Designing a minibinder against head decoration protein

The only tyrosine in the target, head decoration protein, lies in a loop at the site explored here. Beside it in the site are a phenylalanine-bearing loop, several short strands and the extended beginning of the chain.

Target sequence: MIFSKTSVSGTVEILAADEFTAIPILVDETSAVKAGTPMTSAGKKIAATSFATAAGMLLYDVDPTVNPNGALLVQGVVDKKKAQAHSGVTLDTTFAVPGIILRDNIGVNE

Starting minibinder, 89 residues: SRIRIYQSGKGSLILLQLPDPATGKLRTVLISVNLEELDDGEEFRAELDIHVPSSLSPEDFERWYDAAFDEIERHEDEIDAFFRAYLAQ

Structure prediction before any mutation:
């Protein structure tokens, strides 16, 4: 197998703890999706009034016109303030993915 | 270092635990992988998109990126065996 560096990406750190579980997802959108955006299992972003269909949260920024491969956070602790600020999505109680904890505290990294 | 490899029909991820160059604290690095078949299936190219914290200085960004790639190279045989087994069936 031949390994090549094809890109270098910066990400906003939305995790509040170092332990997490993410799974691969193909982002099925026509434009970039920011880290912290709730996503369905079909790779669609949820920016609407209800997050009941969320399967997880996008862990890093994805531009599907360049590379649609993303990481769906399914278990872990999220810095809610950072995730909302970066994604532009205001999370409410309809976001209830089992395994994801939204930490409401102002960011102190441990 | 701990390495975890995930593959589905939709995409591939590698997760590494590496020391943060600024703090020394272990952090998980996310690497998205695009596999390309070469030589009629005799070889594969793994194109890596390495995701680093966006808050790093340019100097720390380069060190973090290089550390992640070096760790991938240290696990090359394990990664190669994993993807070859997955692609075979």
């Amino acid at each position: 197998m031949i390994f090549s560096k094809t890109s270098v990406s910066g990400t906003v750190e939305i995790l509040a703890a170092d332990e997490f579980t993410a799974i691969p997802i193909l982002v099925d959108e026509t434009s970039a999706v920011k880290a912290g955006t709730p996503m369905t299992s079909a790779g669609k972003k949820i920016a609407a009034t209800s997050f009941a269909t969320a399967a997880g949260m996008l862990l890093y920024d994805v531009d599907p016109t360049v590379n649609p491969n993303g990481a769906l956070l399914v278990q872990g602790v999220v810095d809610k303030k950072k995730a909302q600020a970066h994604s532009g999505v205001t999370l409410d109680t309809t976001f209830a993915v089992p395994g994801i904890i939204l930490r409401d505290n102002i960011g102190v990294n441990e | 270092s701990r390495i975890r490899i995930y593959q589905s029909g939709k995409g591939s991820l590698i997760l590494l635990q590496l020391p943060d160059p600024a703090t020394g604290k272990l952090r998980t690095v996310l690497i998205s992988v695009n596999l390309e078949e070469l030589d009629d299936g005799e070889e594969f190219r793994a194109e890596l998109d390495i995701h680093v914290p966006s808050s790093l200085s340019p100097e720390d960004f380069e060190r973090w990126y290089d550390a992640a790639f070096d760790e991938i190279e240290r696990h090359e045989d394990e990664i190669d065996a994993f993807f070859r087994a997955y692609l075979a069936q």

The structures and binding changes described here all come from computation, and none has been measured. The binder starts with its fourth strand paired along the target's opening residues and its helix against target M1, F3 and K5. Its other strands meet target F20, P24 and that tyrosine, Y60. Each variant is compared with the parent sequence, the best design so far, and every replacement is in the binder.

1. Problem: What follows from A to F at position 46, in strand 4, and F to I at position 83, in the helix? Solution: The pair is predicted to weaken binding. In the parent, both residues touch target M1, and A46 also meets target F3. The variant has no reliable modelled pose, so crowding by the new ring, or loss of the old one, remains conjecture.

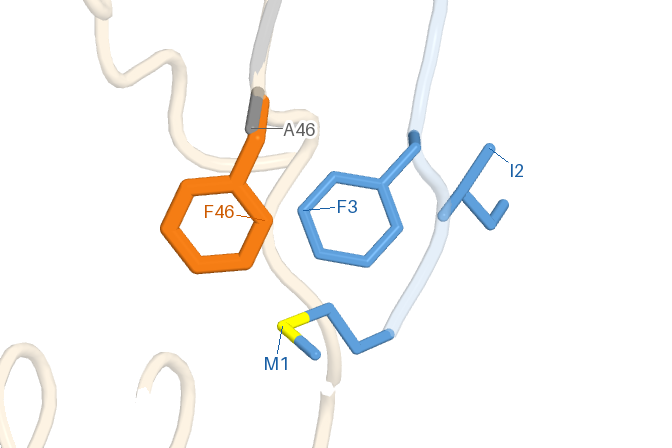
A to F at position 46 near target M1, I2 and F3, with the old side chain gray, the new one orange and target residues blue. In every panel, a dashed line is a polar contact in that particular model; the description keeps to bonds found in a majority of the models.

2. Problem: How do L to I at position 15, in strand 2, and Y to D at position 65, in the helix, fare? Solution: Predicted affinity is essentially unchanged, and the parent stays. D65 forms a salt bridge with target K5 but gives up the tyrosine's contact with target V8. I15 leaves target F20 and only grazes target A22. The charge pairing may just offset the lost packing.

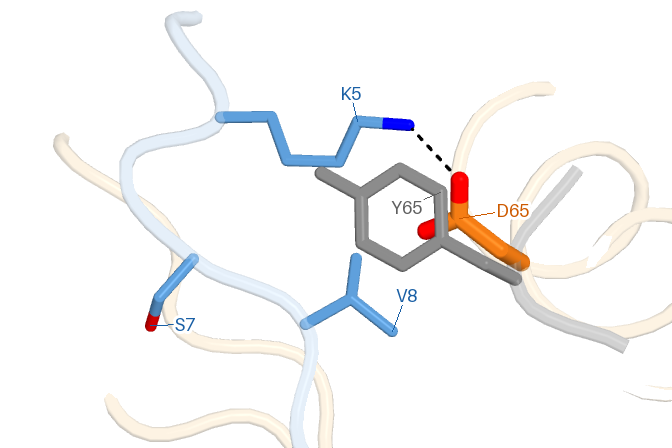
Y to D at position 65, with target K5, S7 and V8.

3. Problem: What about V to A at position 33, in strand 3, with D to M at position 49, in strand 4? Solution: The variant scores about level with the parent and is set aside. Either residue at 33 only brushes target N69. Methionine cannot keep the aspartate's hydrogen bonds to target S7 and S9, which suggests these add little here.

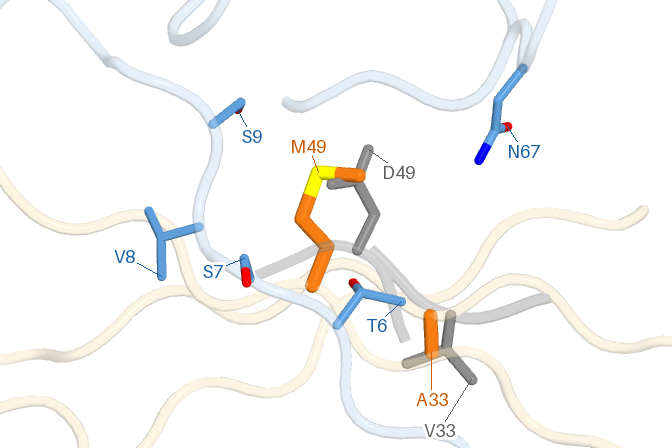
D to M at position 49 and V to A at position 33, with target T6, S7, V8, S9 and N67.

4. Problem: What comes of R to M at position 4, in strand 1, and V to A at position 52, in the loop after strand 4? Solution: Predicted affinity falls. R4 has no lasting target contact, while V52 makes backbone hydrogen bonds with target S9 and T11. Valine may favor the extended shape these need, but the variant's pose is too uncertain to tell.

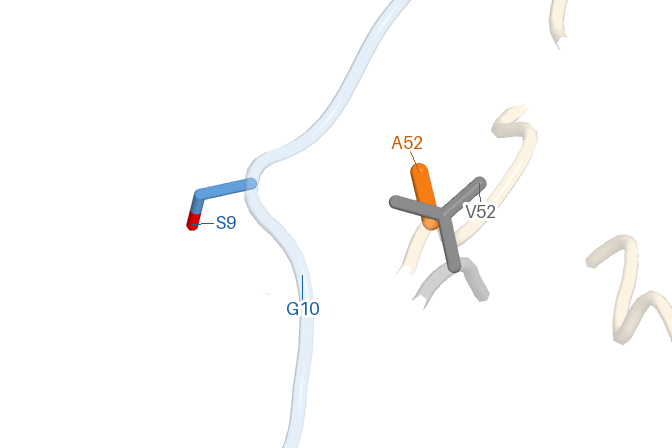
V to A at position 52, with target S9 and G10.

5. Problem: How does the design respond to Y to M at position 6, in strand 1, and Y to R at position 65? Solution: Predicted affinity rises sharply, and this variant becomes the parent. M6 keeps target P24 and also reaches target I23, while R65 retains target V8 but leaves target K5. Elsewhere, binder L13 gains target Y60, and binder S12 and S32 form hydrogen bonds to target N69 and N67. Flexible methionine may let the sheet settle closer, though the two replacements share the credit.

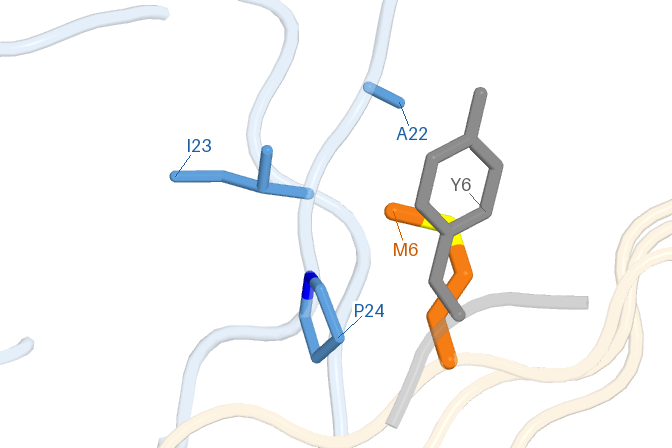
Y to M at position 6, with target A22, I23 and P24.

6. Problem: What is the effect of L to R at position 48, in strand 4, and P to F at position 53, in the following loop? Solution: The calculation strongly disfavors them. R48 adds contacts with target F3 and T6, and F53 touches target T11 as well as the proline's partner, target E13. Binder S32 and S54 lose some packing. Placing a charge against a phenyl ring may be costly, but the contacts alone do not explain so large a drop.

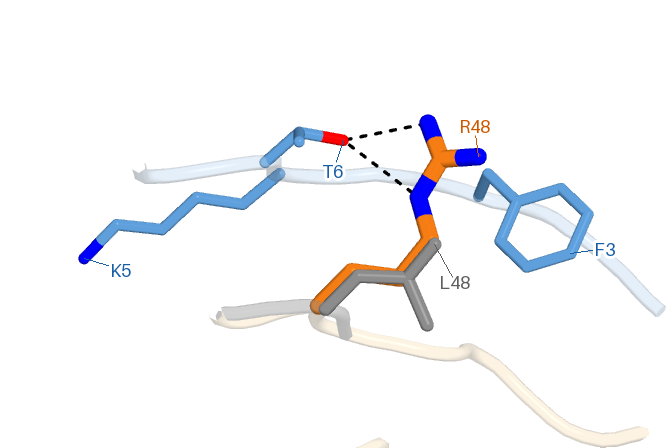
L to R at position 48, with target F3, K5 and T6.

7. Problem: What happens with F to L at position 44, in strand 4, and S to A at loop position 54? Solution: Predicted binding holds steady, and neither is kept. L44 preserves the backbone pairing with target I2 and touches target M1. A54 keeps the serine's contacts with target G10 and T11. The pairing at both positions uses main-chain atoms, which probably explains the tolerance.

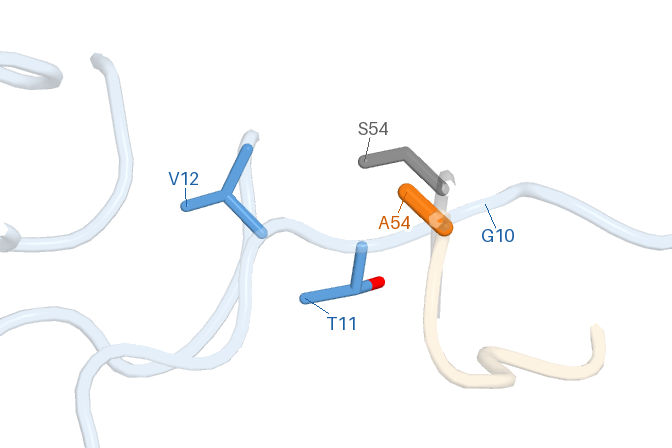
S to A at position 54, with target G10, T11 and V12.

8. Problem: Where do K to L at position 10, in the loop between strands 1 and 2, and E to M at position 47, in strand 4, lead? Solution: The variant scores below the parent. Before and after, position 10 only skims target L26, and position 47 skims target S4 and T6. These faint contacts offer no explanation, though both replacements put hydrophobic groups where little target surface covers them.

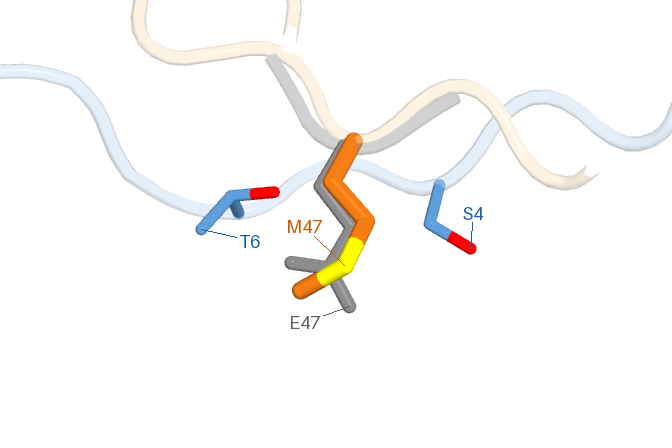
E to M at position 47, with target S4 and T6.

9. Problem: And K to G at position 10, with S to A at position 32, in strand 3? Solution: These are predicted to strengthen binding, and both carry forward. A32 still rests against target Y60 and N69, without the serine's hydrogen bond to target N67. G10 remains at the fringe of the interface. A methyl group may suit the tyrosine ring, or glycine may ease the binder's turn.

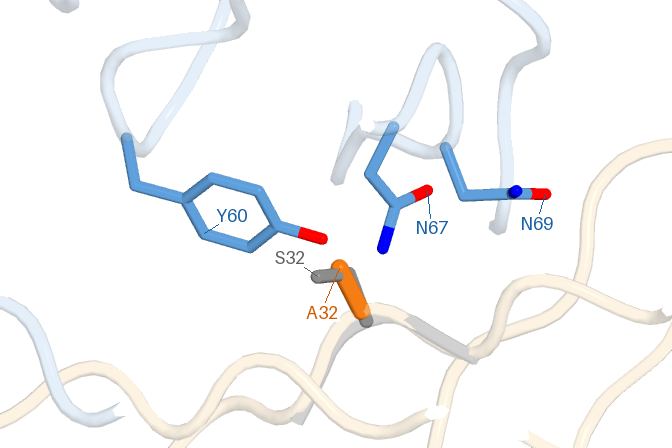
S to A at position 32, with target Y60, N67 and N69.

10. Problem: What do M to W at position 6 and A to I at position 32 bring? Solution: Predicted affinity is much lower. W6 keeps target P24 but loses target I23, and I32 comes away from target Y60 and N69. Binder L13 also loses target Y60, and binder K25 its salt bridge to target D18. The added bulk seems to hold the sheet off the target.

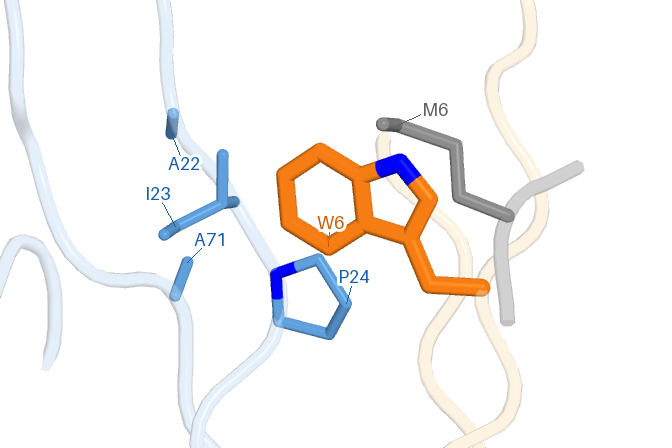
M to W at position 6, with target A22, I23, P24 and A71.

11. Problem: How about G to V at position 11, in strand 2, and F to M at position 44? Solution: The variant scores far below the parent. V11 presses on target P24, I25, L26 and N69, which glycine only brushes, while M44 keeps the phenylalanine's contacts. Binder M6 loses target I23, and binder L13 and A32 lose target Y60. Valine may act as a wedge, adding local contacts at its neighbors' expense.

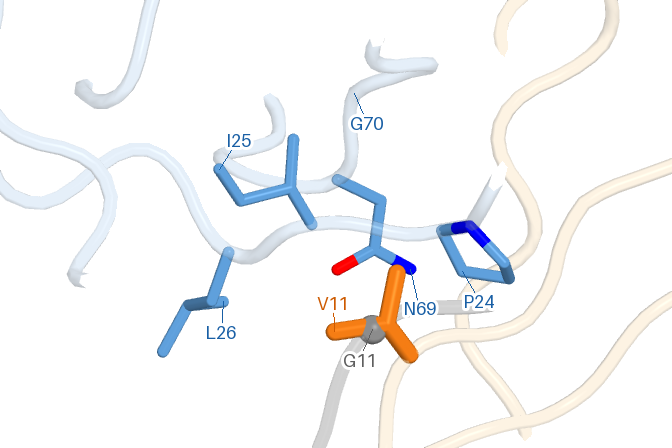
G to V at position 11, with target P24, I25, L26, N69 and G70.

12. Problem: What results from A to S at position 32 and I to Q at position 50, in strand 4? Solution: Predicted affinity drops steeply. In the parent, A32 lies against target Y60 and N69, while I50 covers target V8 and pairs with the backbone of target S7 and S9. No dependable pose emerges for the variant. Earlier parents accommodate S32, so suspicion falls mainly on polar glutamine replacing a hydrophobic strand residue.

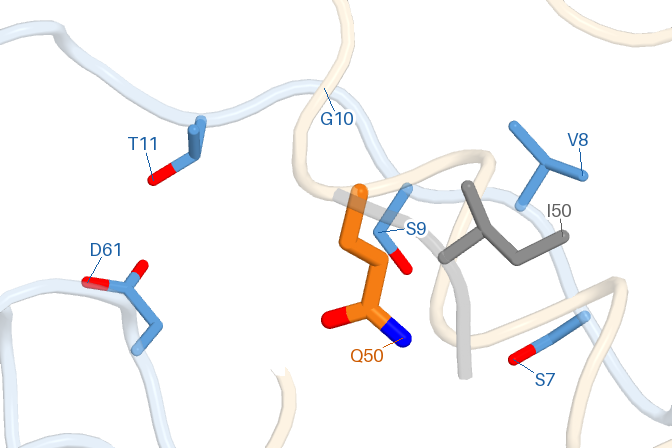
I to Q at position 50, with the variant laid onto the parent's pose beside target S7 through T11 and D61.

13. Problem: What changes with P to L at position 53 and S to R at position 54? Solution: The calculation favors this variant, which becomes the parent. Where proline touches target E13, L53 reaches the hydrophobic target residues F20 and L59. R54 makes only glancing contact, giving up the serine's hydrogen bonds to target T11. The backbone pairing shifts, joining binder V52 to target G10 and binder S55 to target T11. Removing proline's rigidity may allow this rearrangement, although neither replacement is tested alone.

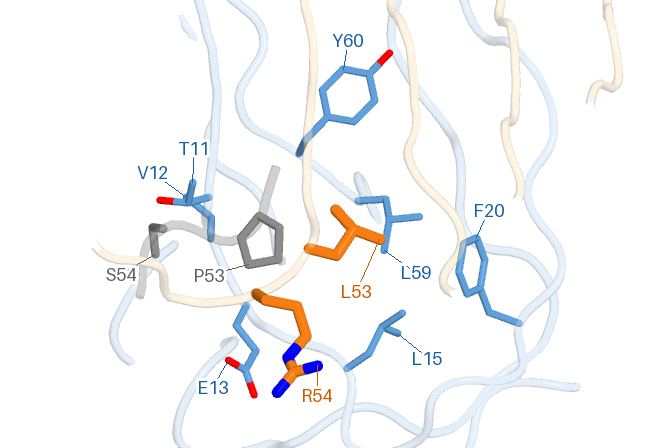
P to L at position 53 and S to R at position 54, with the old binder laid onto the new pose near target T11, E13, F20, L59 and Y60.

14. Problem: How do A to Q at position 32 and F to Y at position 44 compare with the parent? Solution: They are predicted to weaken binding greatly. Q32 still touches target Y60 and N69 but loses the backbone hydrogen bond to target N67. Y44 keeps the same partners, target M1 and I2. Binder M6, S8 and L13 lose target I23, P24 and Y60 respectively, again suggesting that a larger residue at 32 displaces the sheet.

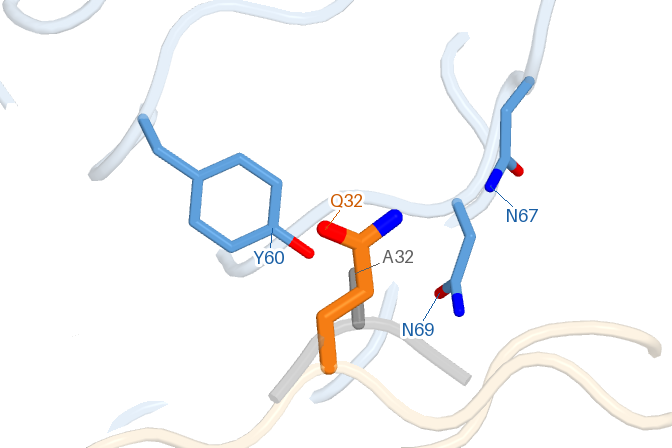
A to Q at position 32, with target Y60, N67 and N69.

15. Problem: What follows from L to E at position 53 and R to K at position 54? Solution: Predicted affinity is lower, so the parent stands. E53 leaves target F20 and L59 for the like-charged target E13. K54 takes up the earlier serine's place against target G10 and T11, and binder V52 loses its pairing with target G10. The loop appears to slip back without its hydrophobic anchor.

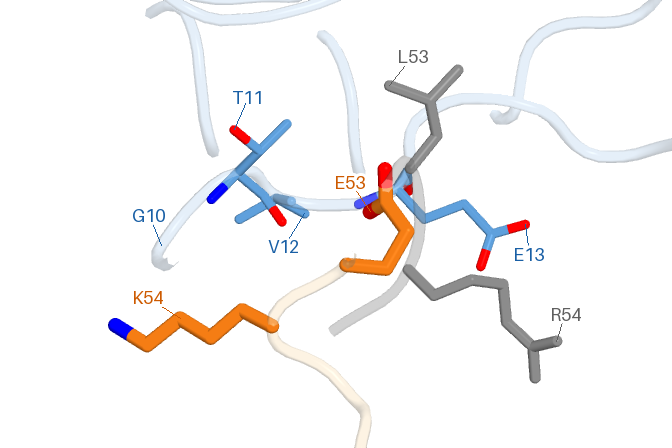
L to E at position 53 and R to K at position 54, with the old binder laid onto the new pose beside target G10 through E13.

16. Problem: What is the outcome of S to P at position 12, in strand 2, and E to A at position 76, in the helix? Solution: The pair is heavily disfavored by the calculation. P12 loses the serine's backbone hydrogen bond to target N69, although binder G11 picks one up. A76 still touches target F3, as glutamate does. Proline lacks an amide hydrogen and may distort the strand, consistent with binder M6 losing target I23.

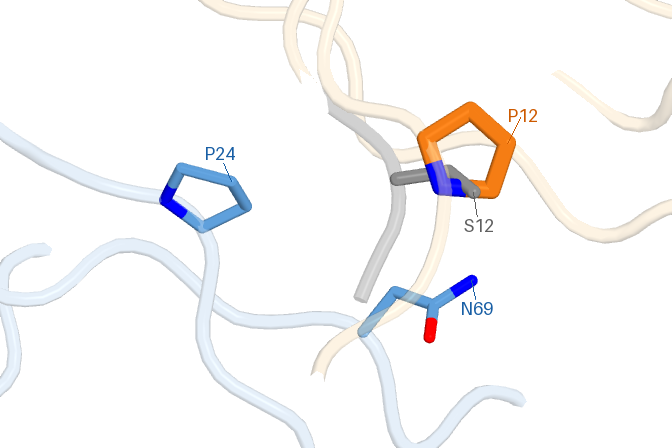
S to P at position 12, with target P24 and N69.

The best design is variant 13, which scores far above the start and has a confidently predicted interface. It carries M6, G10, A32, L53, R54 and R65.

Final sequence: SRIRIMQSGGGSLILLQLPDPATGKLRTVLIAVNLEELDDGEEFRAELDIHVLRSLSPEDFERWRDAAFDEIERHEDEIDAFFRAYLAQ

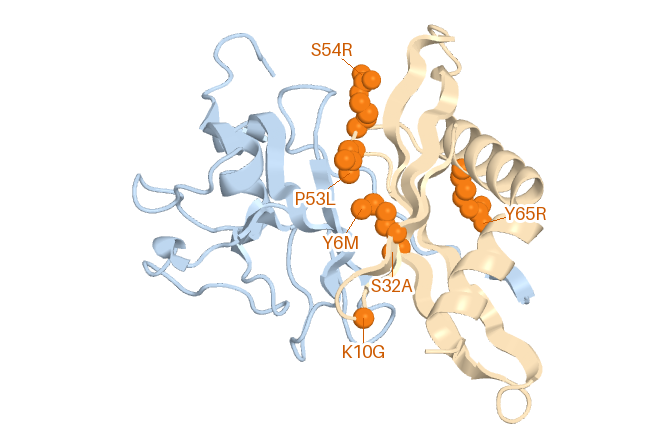
The final complex, with the target pale blue, the binder pale orange and side chains that differ from the start as orange spheres.

The predictions favor a binder that pairs an extended strand and loop with the target's opening stretch, from I2 to T11. The favored designs keep binder A46, L48, I50 and V52 along this edge, with helix residues I79 and F83 covering target F3 and M1.

On the sheet, the calculations prefer a close fit: flexible methionine at binder position 6 against target I23 and P24, glycine at 11, a non-proline residue at 12 to hydrogen-bond with target N69, and small alanine at 32 beside target Y60. Leucine at 53 suits the patch formed by target F20 and L59. Binder G10, R54 and R65 accompany the predicted gains, though their separate contributions are unknown.

Since every replacement comes paired with another, the cautions are inferences too. The predictions argue against bulk at binder positions 6, 11 and 32, proline at 12, and polar or charged residues at 48, 50 and 53. Extra contacts at one position appear to be a poor trade when they pull the sheet away from target I23 and Y60.